Designing a minibinder against a LiaF-like domain

A phenylalanine in a short loop between two strands marks this site, one of a group of loop phenylalanines that give the surface its aromatic character. The target is a cell wall-active antibiotics response LiaF-like C-terminal domain-containing protein from a termite gut metagenome, possibly just one domain of it. Every structure and outcome here comes from computation, with no assay behind it.

Target sequence: MVHSEVTFGAVKQIVVDPIFKGADIKTTFGSTLIDLRRTSLENPETYIDVESTFSSIELFVPNTWMVVSKANADFGGIDDKRFHSGFIEIDNSRKVIIRGKLVFSGLEIKN

Starting binder: RNYIERSADRFLREIEGMDDDERERAVRKAIDELYQIQDDYDLDEDIDEAIDEFIDALEEILN

Modelled complex:
């Protein structure tokens, strides 16, 4: 389980756990970068809980993962900018669900 | 202090592209969130003052 909290700062975290069990991200007047490209999913549903205010969040996520965005955004949002080319097969049996709240904050999903 | 000043500059530029109704809602929401941050955290005097300056600039927009 990944825990990241930053206030008035920046954090970068590369997740190397064999299995990603979820994340709890809180950012206020800051920036957070979480890199998930070296971990794997095992469970049908894995949650990323976000609380972000006056902040930016970058998630580096394999383009084979199914990501579902269910966070509430007020003056902000979630933008999935992952590149999918060729025969990239998305595994929809294992989902990452982003939930929580973003206020004056953006969350970008990249690969 | 630098994070707050940069965030304020970015926010003020972003609201210039909004219509008058949406800009007012954004500014009022921003003021509410800034007060909430001051209530939620035990802030250093420098940070508190920077947030106060941000609030003052926003209130000037509202008249």

That phenylalanine is the target's Phe29, and its companions are Phe8, Phe54, Phe75 and Phe104. The binder has 63 residues and meets them with three helices. Both chains have a Phe54, so watch which one is meant. Each variant makes one substitution in the working design, the best design up to that point.

Ser7→Glu, in helix 1, gives a variant whose predicted binding strength is higher than the starting design's. The serine touches the target's Phe29, while glutamate also reaches the target's Phe54. A charged residue may seem an odd partner for aromatic rings, but glutamate has a nonpolar stem, and its extra reach probably explains the gain. Glu7 enters the working design.

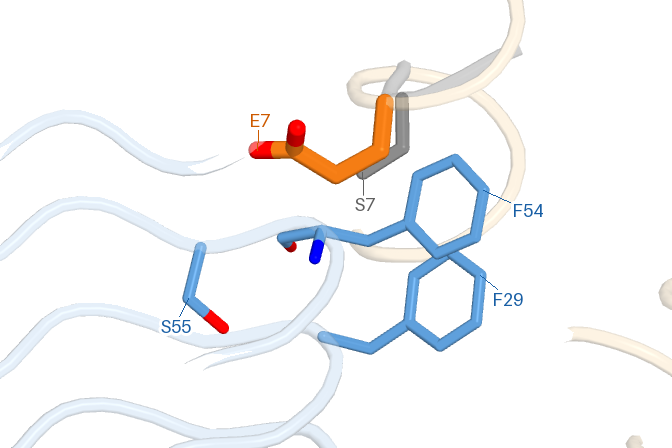
Ser7→Glu beside the target's Phe29, Phe54 and Ser55, with the old side chain gray, the new one orange and target residues blue. Dashes in these pictures mark polar contacts in a single prediction; the text counts only contacts that most of the models share.

In the Ala30→Val variant, altered in helix 2, the modelled association is far weaker than in the working design. Alanine rests against the target's Phe104, but with valine the complex cannot be placed reliably, so there are no new contacts to read. A plausible inference is that the space fits a methyl group and cannot take a branched side chain. Ala30 stays.

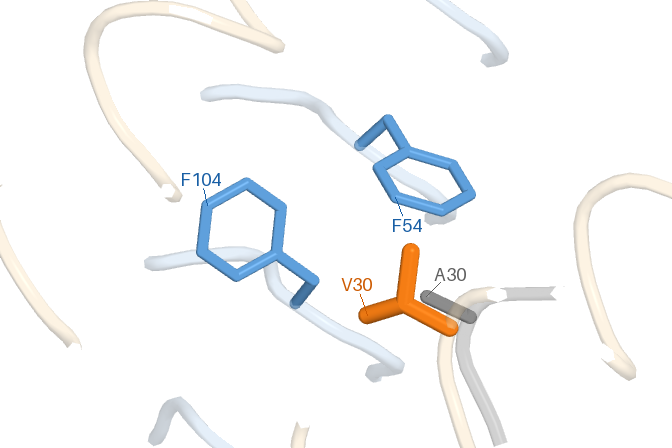
Ala30→Val with the target's Phe54 and Phe104.

For Tyr41→Phe, in the loop after helix 2, predicted affinity stays about level. Removing the hydroxyl costs a hydrogen bond to the target's Thr28, though the ring still meets Thr7. Elsewhere, the binder's Arg10 gains a hydrogen bond to the backbone of target Ser55, and the binder's Lys29 comes near the like-charged target Lys101. Either the lost bond is worth little or these changes offset one another. Tyr41 is retained.

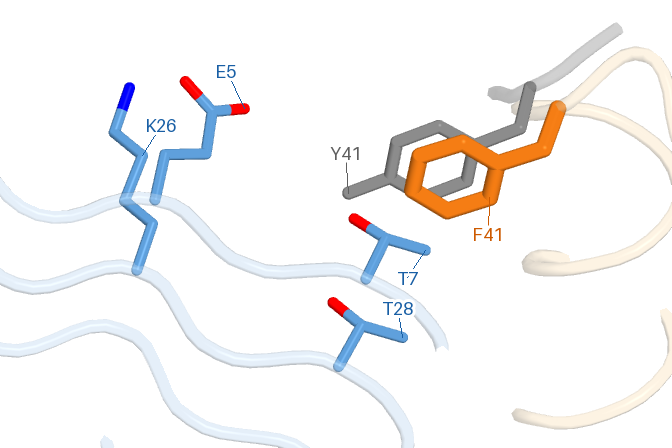
Tyr41→Phe with the target's Glu5, Thr7, Lys26 and Thr28.

With Leu43→Val, in the same loop, computed binding strength seems much the same as the working design's. Both side chains lie against the target's Phe8, which suggests that a somewhat smaller hydrocarbon serves equally well here. Leu43 remains.

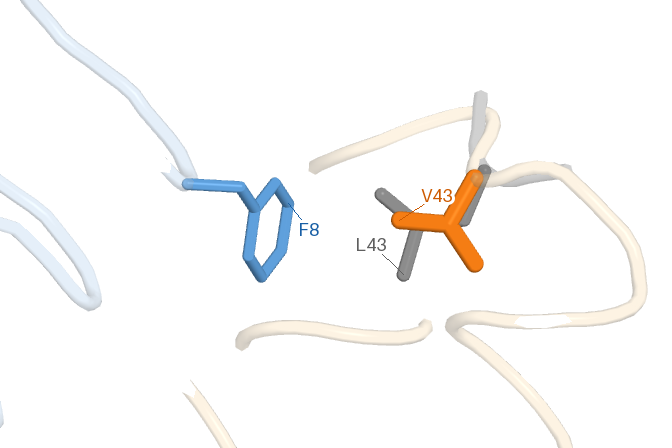
Leu43→Val next to the target's Phe8.

In the Ile4→Val variant, back in helix 1, binding is predicted to be stronger. Valine keeps isoleucine's contacts with the target's Phe8 and Phe29, and the differences appear at its neighbors. The binder's Tyr3 now touches target Gly30, and the binder's Arg6 forms a hydrogen bond to that glycine's backbone. Trimming one carbon may let the helix settle closer to the target. Val4 joins Glu7 in the working design.

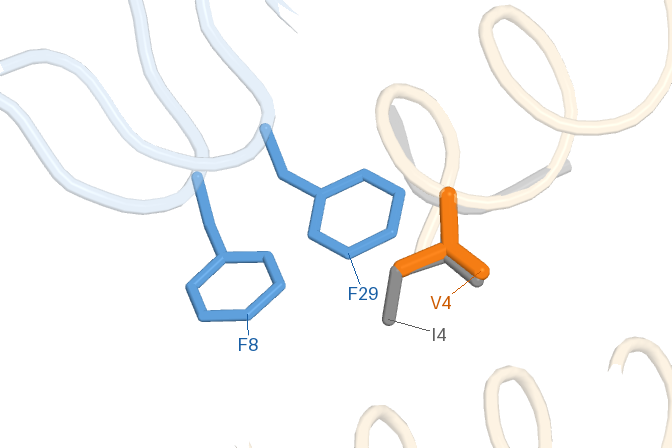
Ile4→Val with the target's Phe8 and Phe29.

For the binder's Phe54→Tyr, in helix 3, predicted affinity falls sharply. Either ring contacts the target's Phe29 and Phe54, but the surroundings shift. The binder's Ala30, Glu33 and Ile37 gain contact with target Phe54, while its Tyr3 loses target Gly30 and its Arg6 loses hydrogen bonds to Gly30 and Ser31. The added hydroxyl probably fits poorly among nonpolar groups and displaces the binder, so the new contacts are no sign of a better fit. The phenylalanine is kept.

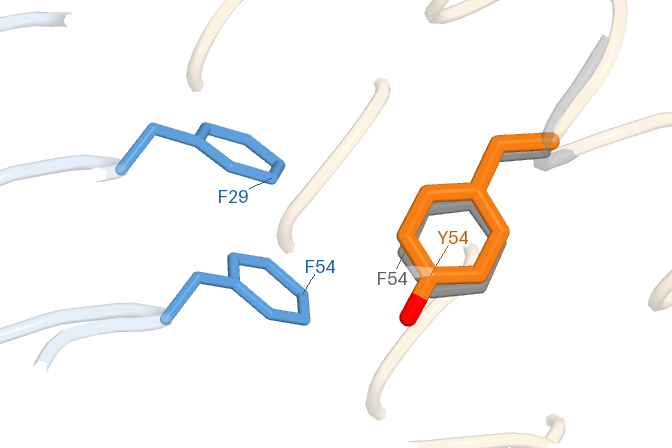
The binder's Phe54→Tyr with the target's Phe29 and Phe54.

Binding strength for Gln36→Arg, in helix 2, is predicted to be roughly level with the working design. Neither side chain makes lasting contact with the target, so the added length and positive charge apparently have nothing to act on. Gln36 stays.

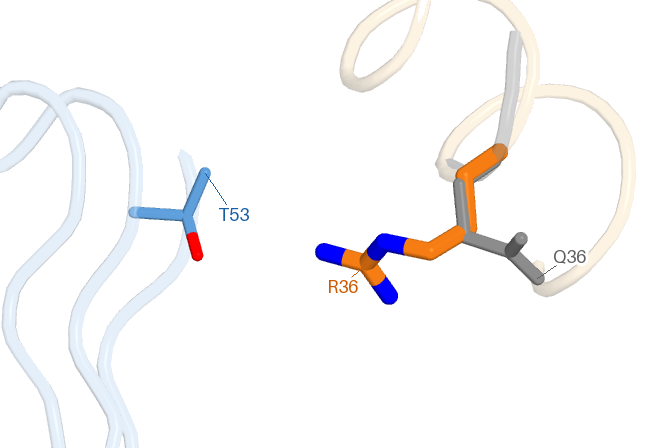
Gln36→Arg, shown with the target's Thr53.

In the Leu34→Ala variant, also in helix 2, the modelled interaction is weaker. Leucine lies against the target's Phe29 and Phe54, whereas alanine only grazes the latter. The binder's Ala30 and Glu33 pick up target Phe54, and its Tyr3 gains target Ala10 but loses Phe29 and Gly30. The bond from binder Arg6 to Gly30 goes too. Leucine's bulk seems necessary to fill the space by these rings and hold the binder in position, and it remains.

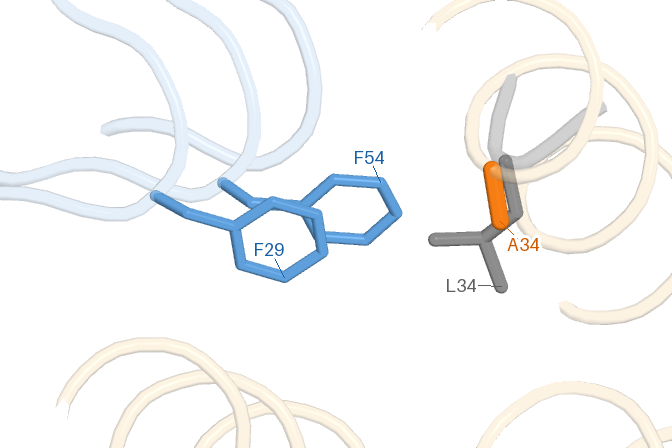
Leu34→Ala with the target's Phe29 and Phe54.

For Tyr3→Leu, near the start of helix 1, expected affinity drops. Tyrosine spans the target's Phe8, Gly9, Phe29 and Gly30, but leucine reaches only Phe8 and Gly9. The binder's Arg6 also loses its hydrogen bonds to target Gly30 and Ser31. Glycines leave the backbone exposed, and a broad, flat ring can probably cover it in a way that leucine cannot. Tyr3 is retained.

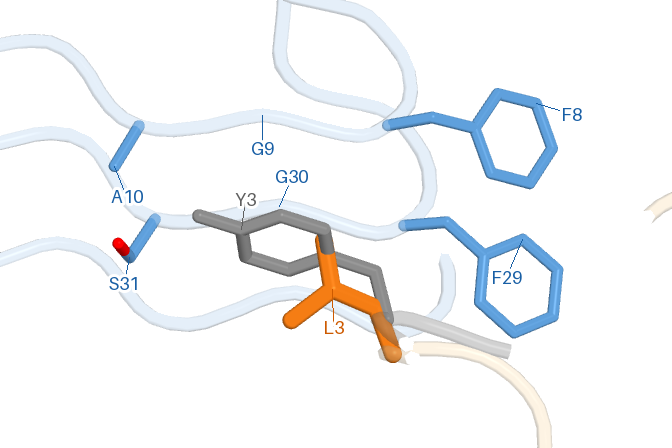
Tyr3→Leu with the target's Phe8, Gly9, Ala10, Phe29, Gly30 and Ser31.

With Tyr3→Gln, predicted binding strength is also lower than the working design's. Glutamine touches the target's Phe8 and makes a hydrogen bond to the Gly9 backbone, yet it too gives up Phe29 and Gly30. The binder's Arg6 again loses its bonds, and its Glu7 parts from target Phe54. Since neither a nonpolar nor a polar replacement matches tyrosine, the ring's size and shape are likely what matter. Tyr3 stays.

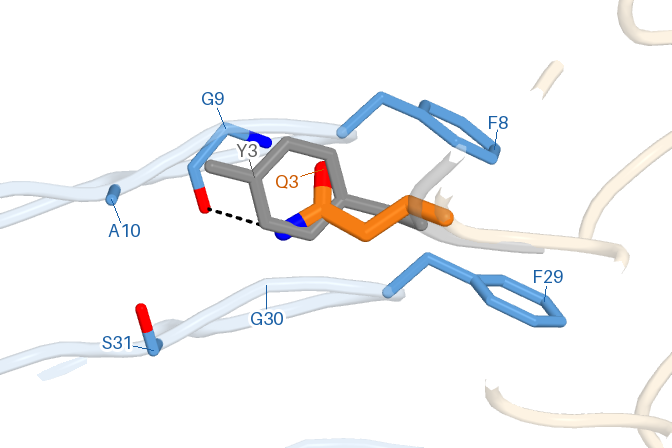
Tyr3→Gln with the target's Phe8, Gly9, Ala10, Phe29, Gly30 and Ser31.

In the Glu22→Asp variant, in helix 2, binding is computed to be weaker. Glutamate leans on the target's Phe75, while aspartate, one carbon shorter, hardly reaches it. The charge is unchanged, which points to length as the likely cause. Glu22 is kept.

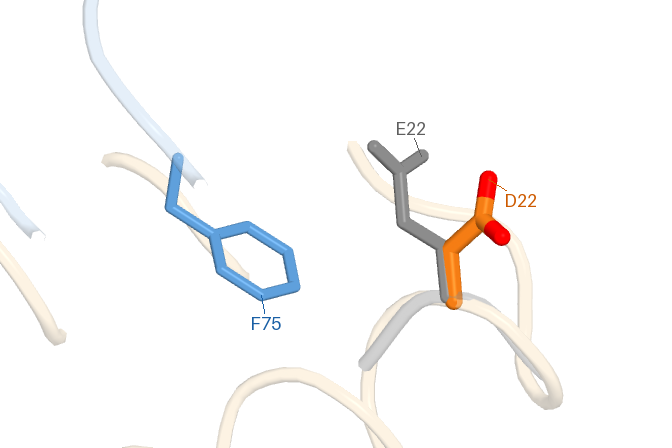
Glu22→Asp next to the target's Phe75.

For Ile47→Asn, in helix 3, predicted affinity rises. Both residues contact the target's Phe8, and swapping a hydrocarbon for an amide beside a ring is not an obvious gain. However, the binder's Tyr41 now rests against target Thr28, and its Ile51 reaches target Phe29. The more compact side chain may let these neighbors approach, although the contacts do not settle the cause. Asn47 is carried forward with Val4 and Glu7.

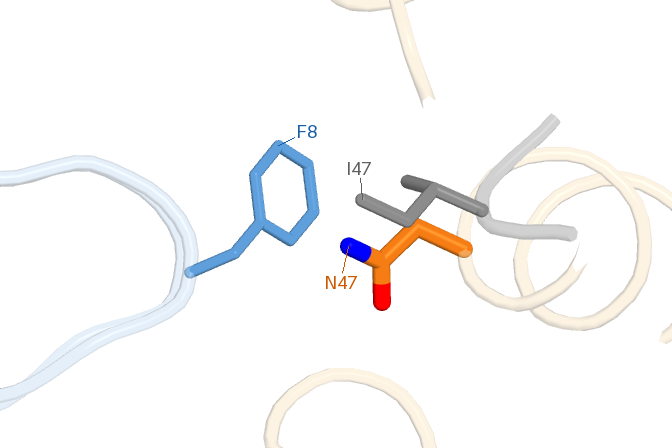
Ile47→Asn next to the target's Phe8.

Binding strength for Glu22→Lys seems about level with the new working design in the prediction. Here the glutamate only brushes the target's Phe75, and lysine makes fuller contact. Meanwhile the binder's Arg25 loses both its own contact with Phe75 and its salt bridge to target Asp74, so gain and loss may cancel. Taken with the aspartate variant, this suggests that position 22 accepts either charge on a long enough side chain. Glu22 remains.

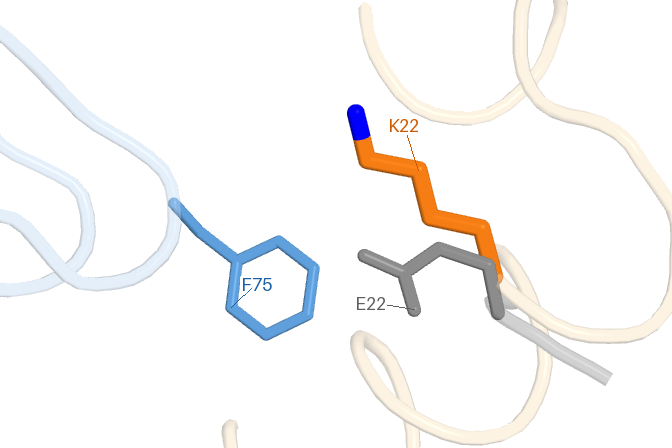
Glu22→Lys next to the target's Phe75.

In the Asn47→Tyr variant, the predicted hold on the target is weaker. Tyrosine still meets the target's Phe8, but the binder's Ile51 loses contact with that ring, and its Tyr41 no longer rests against target Thr28. Asparagine thus fares better than both isoleucine and tyrosine, consistent with bulk here crowding out neighboring contacts. Asn47 stays.

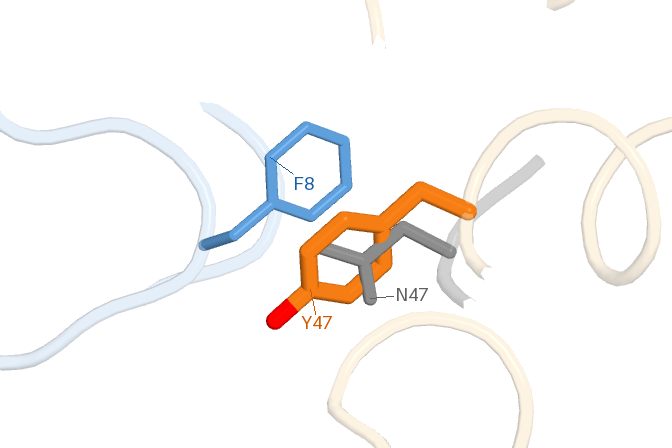
Asn47→Tyr next to the target's Phe8.

For Glu14→Lys, in helix 1, computed affinity is about unchanged. Glutamate has no persistent partner on the target, and lysine just skims the target's Phe75. The position appears too peripheral for a charge reversal to matter, and Glu14 is retained.

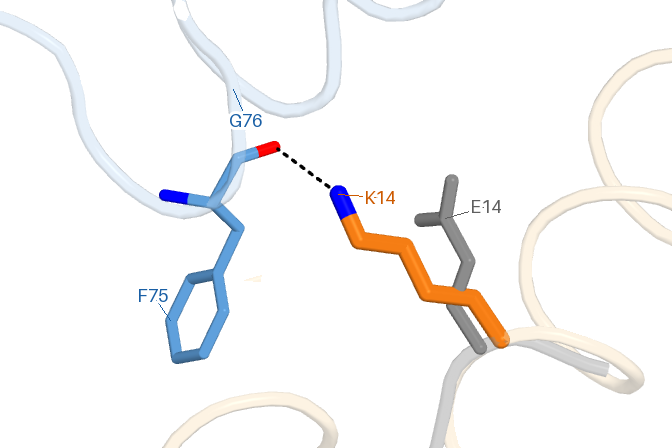
Glu14→Lys with the target's Phe75 and Gly76.

With Glu33→Asp, in helix 2, predicted binding strength is close to the working design's. Glutamate lies against the target's Val103, whereas aspartate makes only glancing contact with the target's Phe54, Val103 and Phe104. The binder's Ile37 gains contact with target Phe54, which may make up for the shorter reach. Glu33 is kept.

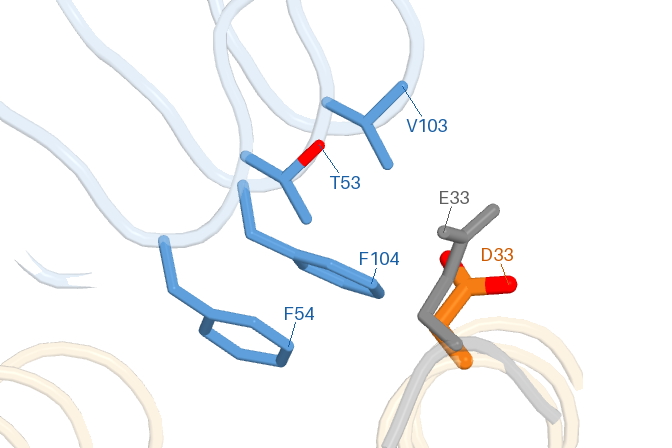
Glu33→Asp with the target's Thr53, Phe54, Val103 and Phe104.

The best design overall carries Ile4→Val, Ser7→Glu and Ile47→Asn. It is predicted to bind far better than the starting design, and its interface is modelled with confidence.

Final binder: RNYVEREADRFLREIEGMDDDERERAVRKAIDELYQIQDDYDLDEDNDEAIDEFIDALEEILN

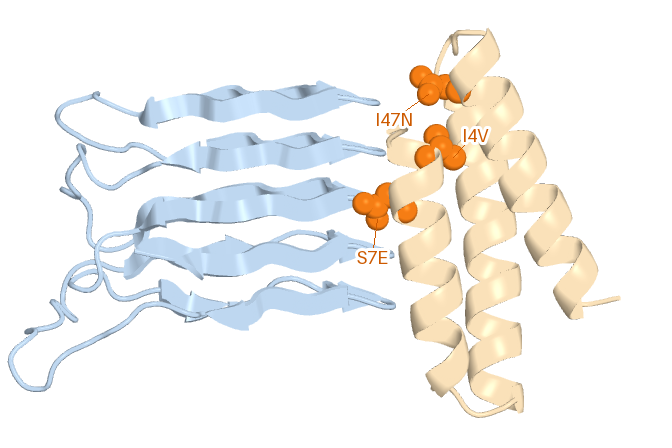
The whole final complex, with the target pale blue, the binder pale orange and the side chains that differ from the start as orange spheres.

The predictions favor a binder that fits closely around the target's phenylalanines. Against the target's Phe29 and Phe54, they favor a full-sized hydrophobic residue at binder position 34, a ring without a hydroxyl at 54, and glutamate's reach at 7. A broad aromatic side chain at binder position 3 spans the target's Phe8, Gly9, Phe29 and Gly30. Beside target Phe8, compact residues do best at binder positions 4 and 47, namely valine and asparagine. Target Phe104 appears to need a very small partner at binder position 30, and target Phe75 a long one at 22.

Polar contacts complete the modelled interface. The binder's Arg6 bonds to target Gly30 and Ser31, its Arg10 to Ser55, Ser56 and Phe104, and its Arg25 and Lys29 pair with Asp74. None of these binder residues is substituted directly, though Arg6's bond to Gly30 disappears in several variants with weaker predicted binding. Binder positions 14, 33, 36, 41 and 43 tolerate the changes tried. The predictions argue against adding bulk at 30 or 47, adding a hydroxyl at 54, shortening 22 or 34, and removing the ring at 3.